Q: The target is bacterial 50S ribosomal protein L22: MTAKASHVLSSPRKTNLVLKSIVGKSATQTIKLLAILPKRAAEPITKLVKQAIGNAVSLHQASPDALIIDSAYATKGRTLKRAHIGGRGKTKPYERITSHLTLNLKSVVKSDTTKNTK

The starting design is an 88-residue minibinder: QFNLEEVKRELIIIAQEAYEEDPEEAYYLLKRIIRIAERAAKRSSGKNRKKLKKLIRKLKRLLKKYKSSSSDERFLIIIEILDEIALL

Co-folded model of the target and the binder:
Amino acid sequence: MTAKASHVLSSPRKTNLVLKSIVGKSATQTIKLLAILPKRAAEPITKLVKQAIGNAVSLHQASPDALIIDSAYATKGRTLKRAHIGGRGKTKPYERITSHLTLNLKSVVKSDTTKNTK
Amino acid sequence: QFNLEEVKRELIIIAQEAYEEDPEEAYYLLKRIIRIAERAAKRSSGKNRKKLKKLIRKLKRLLKKYKSSSSDERFLIIIEILDEIALL
């Protein structure tokens, strides 16, 4: 049960640390933790977790209470070239790092033969 | 009258500040969290006091680890402290 977000304006270093901290937690515990983090850091991850829960419920009839964060990571995305727009006749270039976020859920409900891969 | 939820909210605010700070500055904020929790435990009784004492033991252990940890490990410890306070 996977959710992905691309071109998120966040640093992969801090984002990966937050993602590392949520692996192994239930989806419910994860939402509670994200609610108390600074909003700027938590917002993209919260959206991703909620999307993954929605996918699991909609596509696999999973119970949200049985969902665990199986894996979560950020990889470096494109570096966006930006400019300061402050009324200057000429813009000043700078770079913004983007990230690709990937999050996978698993259900703790036993399944003998059919493993859910999505 | 003692209000555990008010203490929890105060601790979360300070822990959120620690999240945003340099690791060295964050250390002093984490020490302040422990002091506030200790004062709150003295003002409380019964189940609330037991919860606060349990939290204080966990926080002191985490702060000890913090001193000998790398920058990334320190950040993870701050997140763990936030998580522990949220369970209060």
């Amino acid at each position: 049960m996977t959710a992905k977000a691309s071109h998120v304006l966040s640093s992969p270093r801090k984002t990966n640390l937050v993602l590392k901290s949520i692996v192994g937690k239930s989806a419910t515990q994860t939402i509670k933790l994200l609610a108390i983090l600074p909003k700027r850091a938590a917002e993209p991850i919260t959206k991703l977790v909620k999307q993954a829960i929605g996918n699991a419920v909609s596509l696999h009839q999973a119970s949200p209470d049985a969902l665990i964060i199986d894996s979560a990571y950020a990889t470096k995305g494109r570096t966006l070239k930006r400019a300061h727009i402050g009324g200057r006749g000429k813009t000043k270039p700078y770079e913004r790092i983007t990230s690709h976020l990937t999050l996978n859920l698993k259900s703790v409900v036993k399944s003998d033969t059919t493993k859910n891969t999505k | 009258q003692f209000n555990l939820e008010e203490v929890k909210r105060e601790l979360i605010i300070i822990a959120q500040e620690a999240y945003e700070e340099d690791p060295e500055e964050a250390y002093y904020l984490l020490k302040r969290i422990i002091r506030i929790a200790e004062r709150a435990a003295k003002r409380s009784s019964g189940k609330n006091r037991k919860k606060l004492k349990k939290l204080i033991r966990k926080l002191k252990r985490l702060l000890k680890k913090y001193k000998s940890s790398s920058s990334d490990e320190r950040f993870l410890i701050i997140i763990e402290i936030l998580d522990e306070i949220a369970l209060l």

A: All structures and effects on binding discussed here are computed, not measured.

Q: What does the mutation Y27R do to the starting design?

A: Tyr27, in the binder's second helix, has no steady contact with the target. The mutant is predicted to bind far worse, so the starting design remains the reference, the best design so far. No reliable bound arrangement emerges, and the contacts do not explain the loss. The tyrosine may help support the binder's own fold.

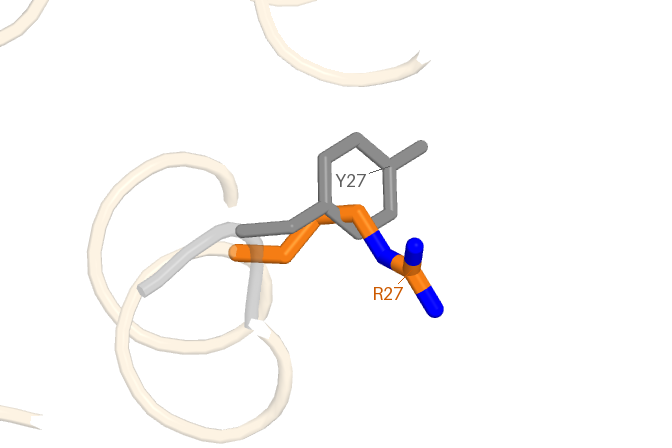
Y27R has no target residue near enough to draw; close-ups show the old side chain in gray, the new one in orange and target residues in blue. In every panel, a dashed line is a polar contact in that particular model; the text follows the consensus of the predictions, so the two can differ.

Q: What about F75Q?

A: Phe75, in the binder's fourth helix, rests against target Lys14, Leu17 and Val18. Glutamine is predicted to weaken binding greatly, and the binder's placement becomes uncertain. A polar amide probably cannot cover this largely hydrocarbon patch as the ring does.

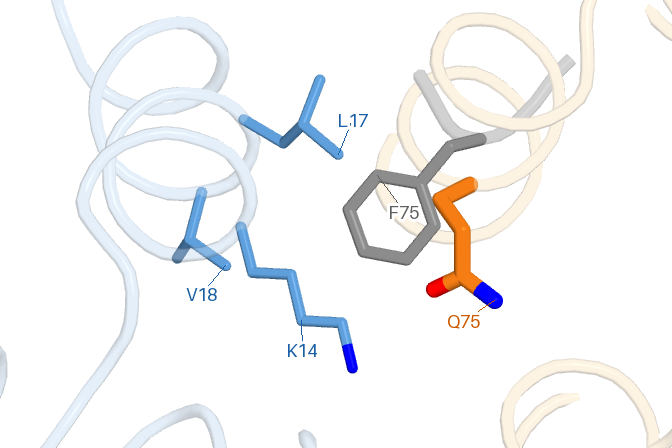
F75Q is shown with target Lys14, Leu17 and Val18.

Q: How does L76K fare next door?

A: Binder Leu76 touches Leu17 and Lys20 on the same target helix. The mutation is computed to be highly unfavorable, leaving no dependable picture of the complex. It likely gives up nonpolar packing while bringing a positive charge close to the target's lysine.

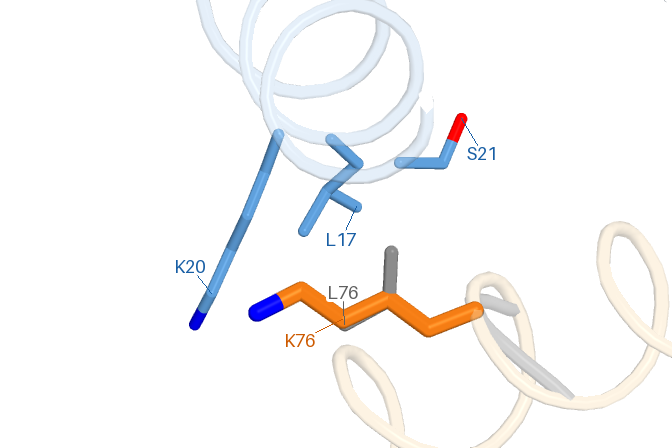
L76K is laid onto the reference's pose, beside target Leu17, Lys20 and Ser21.

Q: And the pair Y19T+F75G?

A: Tyr19, in the binder's first helix, lies against target Leu37, Pro38 and Ala41, while Phe75 covers target Lys14, Leu17 and Val18. This mutant is predicted to bind much worse and cannot be placed with confidence. Removing two large rings presumably strips away much of the packing, though their shares cannot be separated.

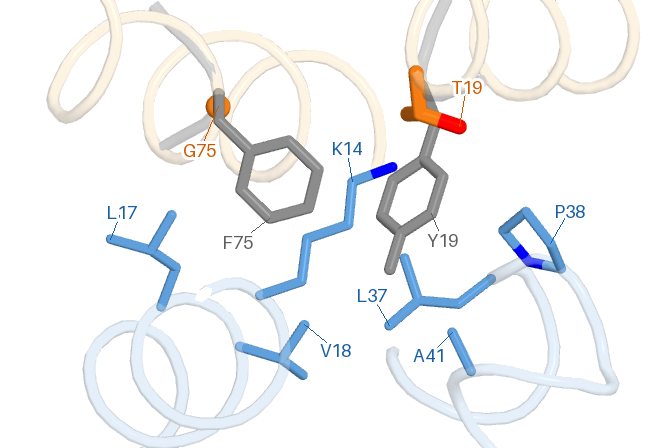
Y19T+F75G is overlaid on the reference's pose, with target Lys14, Leu17, Val18, Leu37, Pro38 and Ala41.

Q: What happens with F75Y?

A: This adds a hydroxyl to the ring that meets target Lys14, Leu17 and Val18. It is predicted to weaken binding sharply, and the new contacts are uncertain. The patch may have no room for the hydroxyl, or no hydrogen-bond partner to repay the cost of burying it.

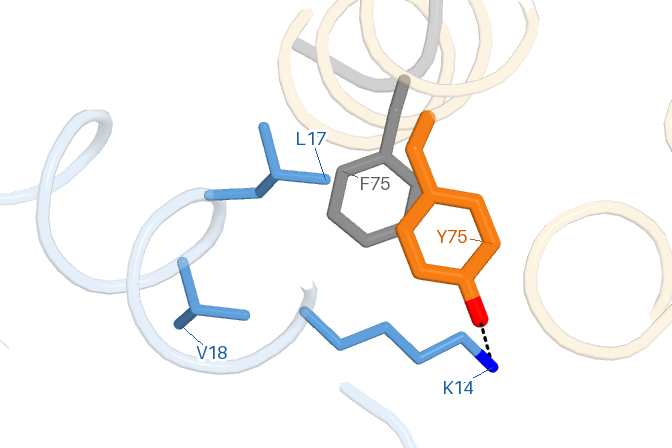
F75Y appears beside target Lys14, Leu17 and Val18.

Q: What comes of Y19R+E20R?

A: Binder Tyr19 contacts target Leu37, Pro38 and Ala41, and its neighbor Glu20 also touches that proline. Together the mutations are computed to be very unfavorable, with no trustworthy bound structure. Losing the ring could be responsible, as could adding positive charge near a lysine-rich surface.

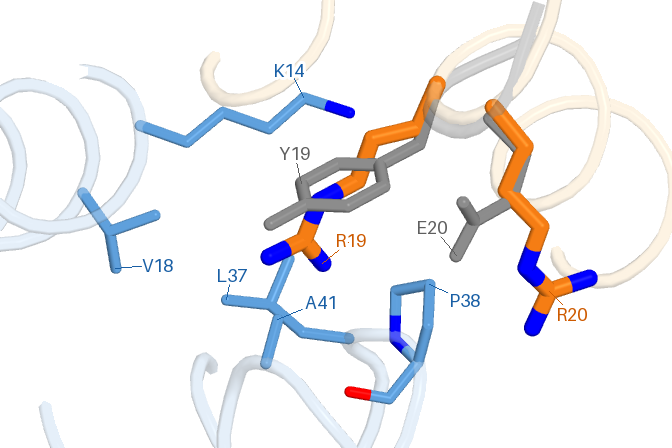
Y19R+E20R is superimposed on the reference's pose, with target Lys14, Val18, Leu37, Pro38 and Ala41.

Q: How about D72W?

A: Asp72, in the binder's fourth helix, forms a salt bridge with target Arg13 and touches target Leu17. The mutant is predicted to bind far worse, and where it would sit is unclear. Tryptophan cannot keep the charge pairing, and its bulk may be hard to accommodate.

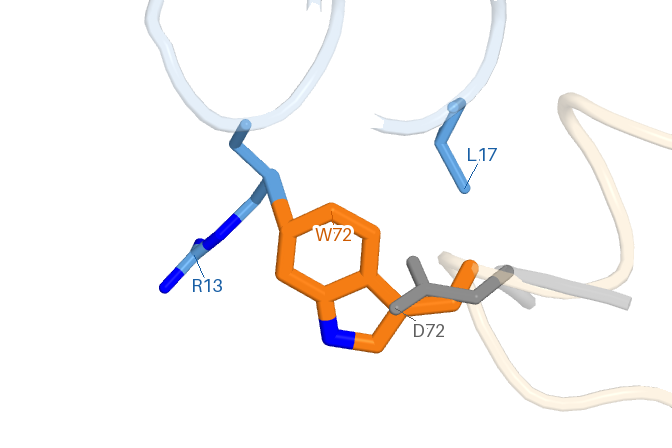
D72W is shown with target Arg13 and Leu17.

Q: What does I12G+F75I do?

A: Ile12, in the binder's first helix, leans on target Ile36, and Phe75 meets target Lys14, Leu17 and Val18. The pair is predicted to weaken binding, though less drastically than the earlier mutants, and gives no reliable complex. Isoleucine may preserve some of the ring's nonpolar character, while glycine removes a side chain and can loosen a helix. Neither effect is isolated.

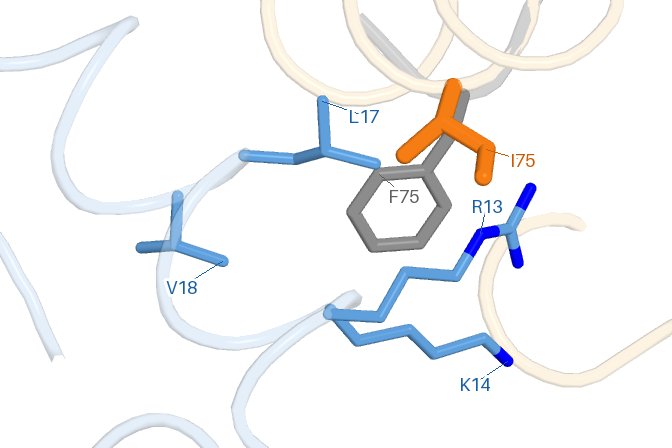
The F75I mutation is shown with target Arg13, Lys14, Leu17 and Val18.

Q: And E20N+D83F?

A: Binder Glu20 touches target Pro38. Asp83, in the binder's fourth helix, makes a salt bridge with target Lys25 and contacts target Leu33. This mutant is predicted to bind far better, and it becomes the reference with both mutations carried forward.

Asn20 only grazes the proline, whereas Phe83 nestles among target Ile22, Lys25, Leu33 and Leu37. Binder Leu87 also reaches target Leu33, although binder Ile79 loses that residue and binder Phe75 loses target Val18. Covering this mostly hydrophobic patch plausibly outweighs an exposed salt bridge, but neither mutation is seen alone, so the credit belongs to the pair.

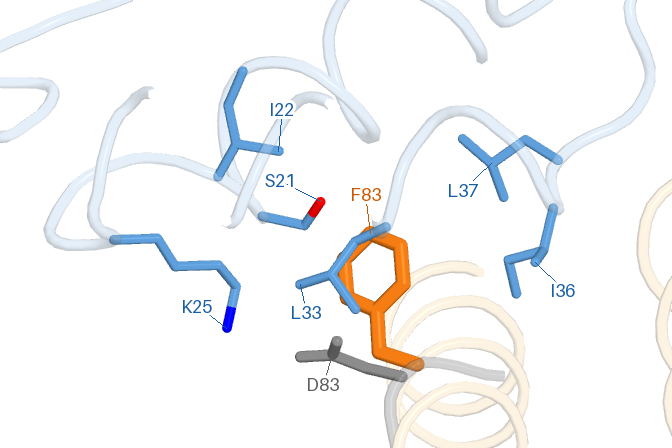
The D83F mutation is shown with target Ser21, Ile22, Lys25, Leu33, Ile36 and Leu37.

Q: What does Q16R do to this reference?

A: Gln16, in the binder's first helix, hydrogen-bonds to the backbone of target Ile36. Arginine is predicted to strengthen binding and joins the reference. It bonds to the backbones of both Ala35 and Ile36 on the target and lies against Ile36 and Pro38. Binder Ile12 and Ile79 also pick up contacts with target Ile36 and Leu17, respectively. The longer side chain, rich in hydrogen-bond donors, probably suits the carbonyls exposed where the target helix ends.

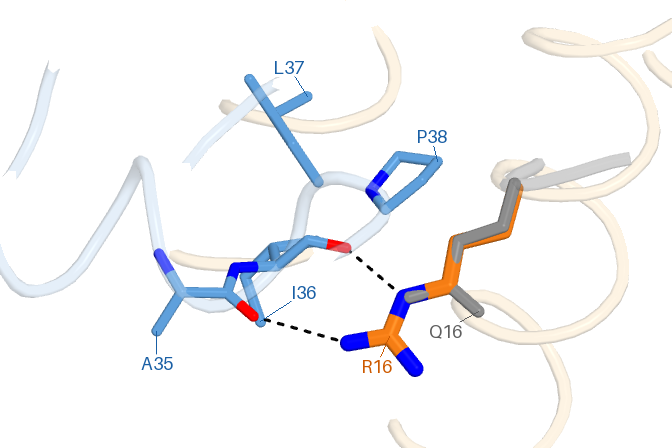
Q16R appears with target Ala35, Ile36, Leu37 and Pro38.

Q: How does F75W+F83L compare?

A: Binder Phe75 now touches target Lys14 and Leu17, and binder Phe83 touches target Ile22, Lys25, Leu33 and Leu37. The combination is computed to be strongly unfavorable, so both phenylalanines stay. Its binding geometry is unresolved. Tryptophan may crowd one site while leucine underfills the other, but either could account for the loss.

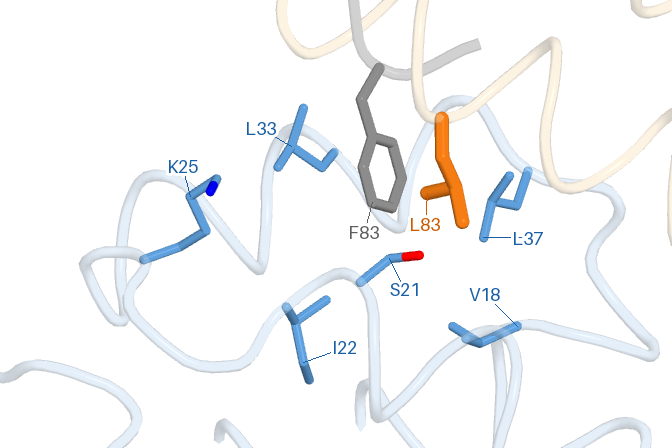
The F83L mutation is shown with target Val18, Ser21, Ile22, Lys25, Leu33 and Leu37.

Q: What about L76R?

A: Binder Leu76 still rests on target Leu17 and Lys20. The mutant is predicted to bind much worse. Arg76 keeps touching Lys20, putting like charges close together, and no longer packs against Leu17. Binder Tyr19 loses target Ala41, while binder Phe83 and Leu87 gain target Ser21 and Gln29, respectively. As with lysine at this position, repulsion and poorer nonpolar packing are the likely causes.

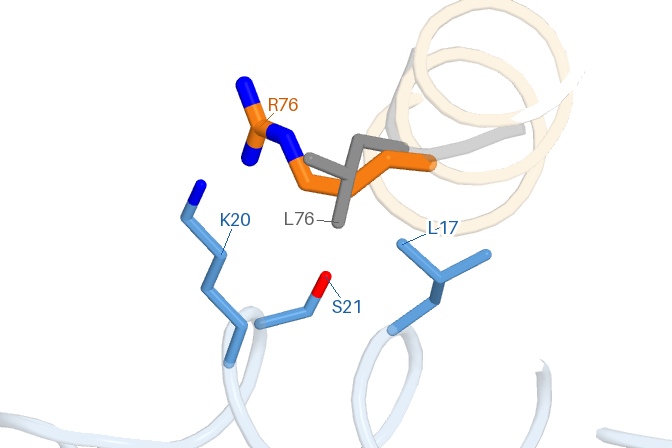
L76R is drawn beside target Leu17, Lys20 and Ser21.

Q: What is the effect of F75E?

A: It replaces the ring lying on target Lys14 and Leu17 with an acid, and is predicted to weaken binding greatly. Glu75 forms a salt bridge with target Arg13 and retains Leu17, but loses Lys14. Binder Tyr19 and Leu82 both lose target Leu37, although binder Phe83 gains target Ser21 and binder Leu87 gains target Gln29. A charge pair apparently cannot stand in for hydrophobic coverage here.

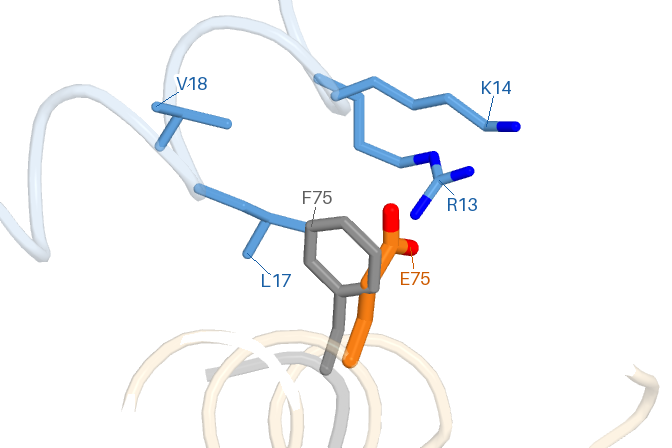
F75E is shown with target Arg13, Lys14, Leu17 and Val18.

Q: And R16F?

A: Binder Arg16 hydrogen-bonds to the target backbone at Ala35 and Ile36 and rests against Ile36 and Pro38. Phenylalanine is computed to be highly unfavorable. The ring touches only the proline, and binder Ile12, Tyr19 and Leu82 lose target Ile36, Ala41 and Leu37, respectively. Both glutamine and arginine can donate side-chain hydrogen bonds, which suggests that this site needs a donor more than it needs bulk.

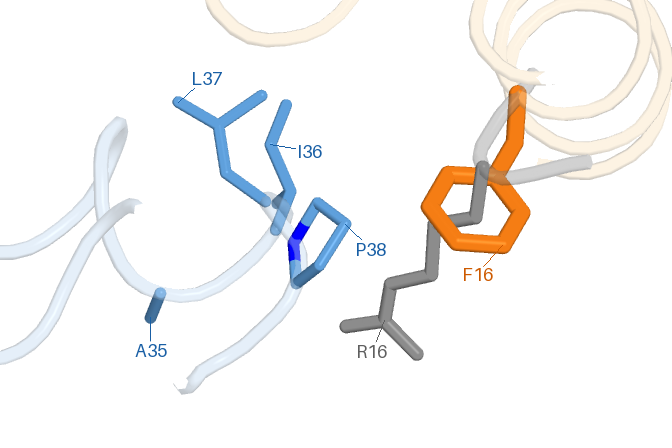
R16F appears with target Ala35, Ile36, Leu37 and Pro38.

Q: How does L82M fare?

A: Leu82, in the binder's fourth helix, sits against target Ile36 and Leu37. The mutant is predicted to bind better and becomes the reference. Met82 touches the same residues. Elsewhere, binder Tyr19 gains target Lys14, while binder Ile79 loses target Leu17 and binder Phe83 loses target Leu37. These contacts do not clearly explain the gain, though flexible, unbranched methionine may fit the surface more comfortably.

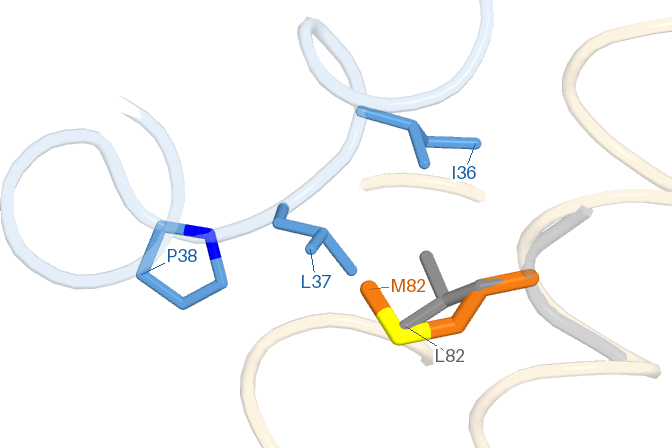
L82M is shown with target Ile36, Leu37 and Pro38.

Q: What does R74K do?

A: Binder Arg74 lies in the fourth helix but makes no lasting contact with the target. Predicted binding is essentially unchanged, and the reference keeps arginine. Lysine makes no steady contact either, so swapping one positive side chain for another probably leaves the interface undisturbed.

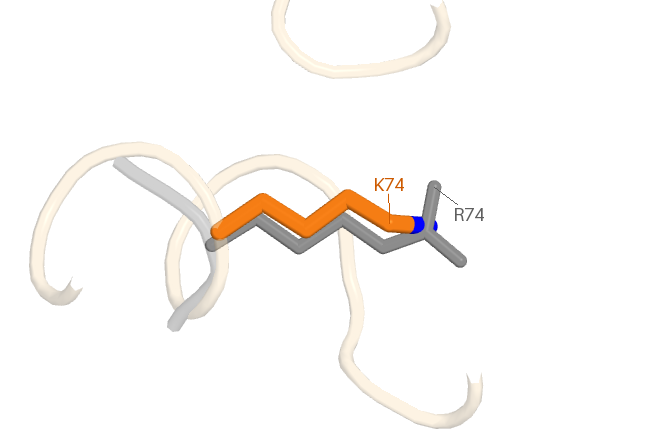
R74K is shown with no target residue close enough to draw.

Q: What about F75L?

A: Binder Phe75 contacts target Lys14 and Leu17. Leucine is predicted to weaken binding, so the reference stands. It touches the same residues, while binder Ile79 gains target Leu17 and binder Phe83 gains target Ser21 and Leu37, so the contacts alone do not explain the decline. Leucine probably supplies suitable chemistry without the ring's broad, flat face. That would fit the milder losses for mutants carrying leucine or isoleucine here, compared with those carrying polar residues, glycine or tryptophan.

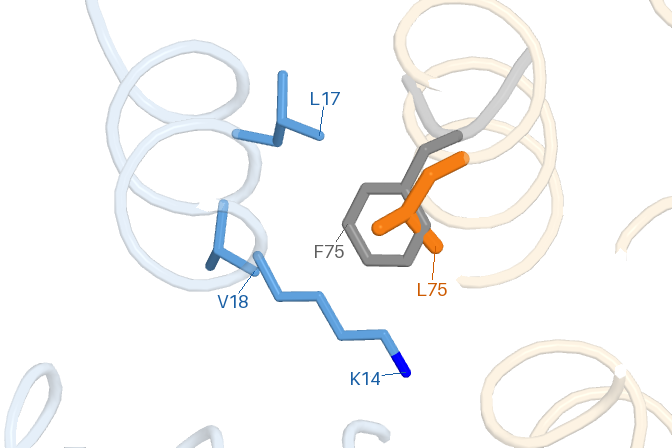
F75L is drawn with target Lys14, Leu17 and Val18.

Q: Which design comes out best overall?

A: The one carrying Q16R+E20N+L82M+D83F, which is predicted to bind far better than the starting design and has a confidently modelled interface. Its sequence is: QFNLEEVKRELIIIAREAYNEDPEEAYYLLKRIIRIAERAAKRSSGKNRKKLKKLIRKLKRLLKKYKSSSSDERFLIIIEIMFEIALL

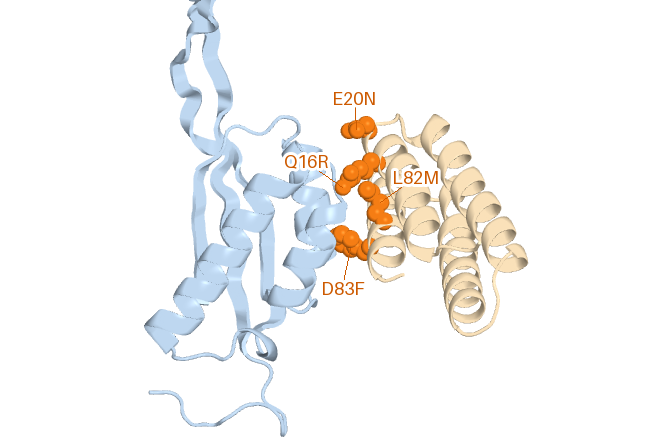
The whole final complex shows the target in pale blue and the binder in pale orange, with side chains that differ from the start as orange spheres.

Q: What does this target want from a binder?

A: The predictions favor a mostly hydrophobic face built from the binder's first and fourth helices. Phe75 and Leu76 cover the target helix around Leu17, and binder Ile79 meets target Val18. Binder Phe83, favored together with Asn20, covers target Ile22, Lys25, Leu33 and Ile36, with binder Leu87 also on Leu33. Methionine is preferred to leucine at binder position 82, where it joins Ile12, Ile85 and Ala86 around target Ile36. Binder Tyr19 spans target Lys14, Leu37, Pro38 and Ala41, and its ring appears worth keeping, although it is only ever replaced alongside another mutation.

They also favor a few well-placed polar groups: a long hydrogen-bond donor, arginine, at binder position 16 for the target backbone at Ala35 and Ile36, and aspartate at position 72 for target Arg13, to which binder Ser71 also hydrogen-bonds.

On the binder, the predictions argue against positive charge at 76, aromatic residues in place of the polar ones at 16 and 72, and arginine in place of Tyr27, even though that residue has no steady target contact. At 75 they favor phenylalanine over every alternative tried, including one as similar as tyrosine.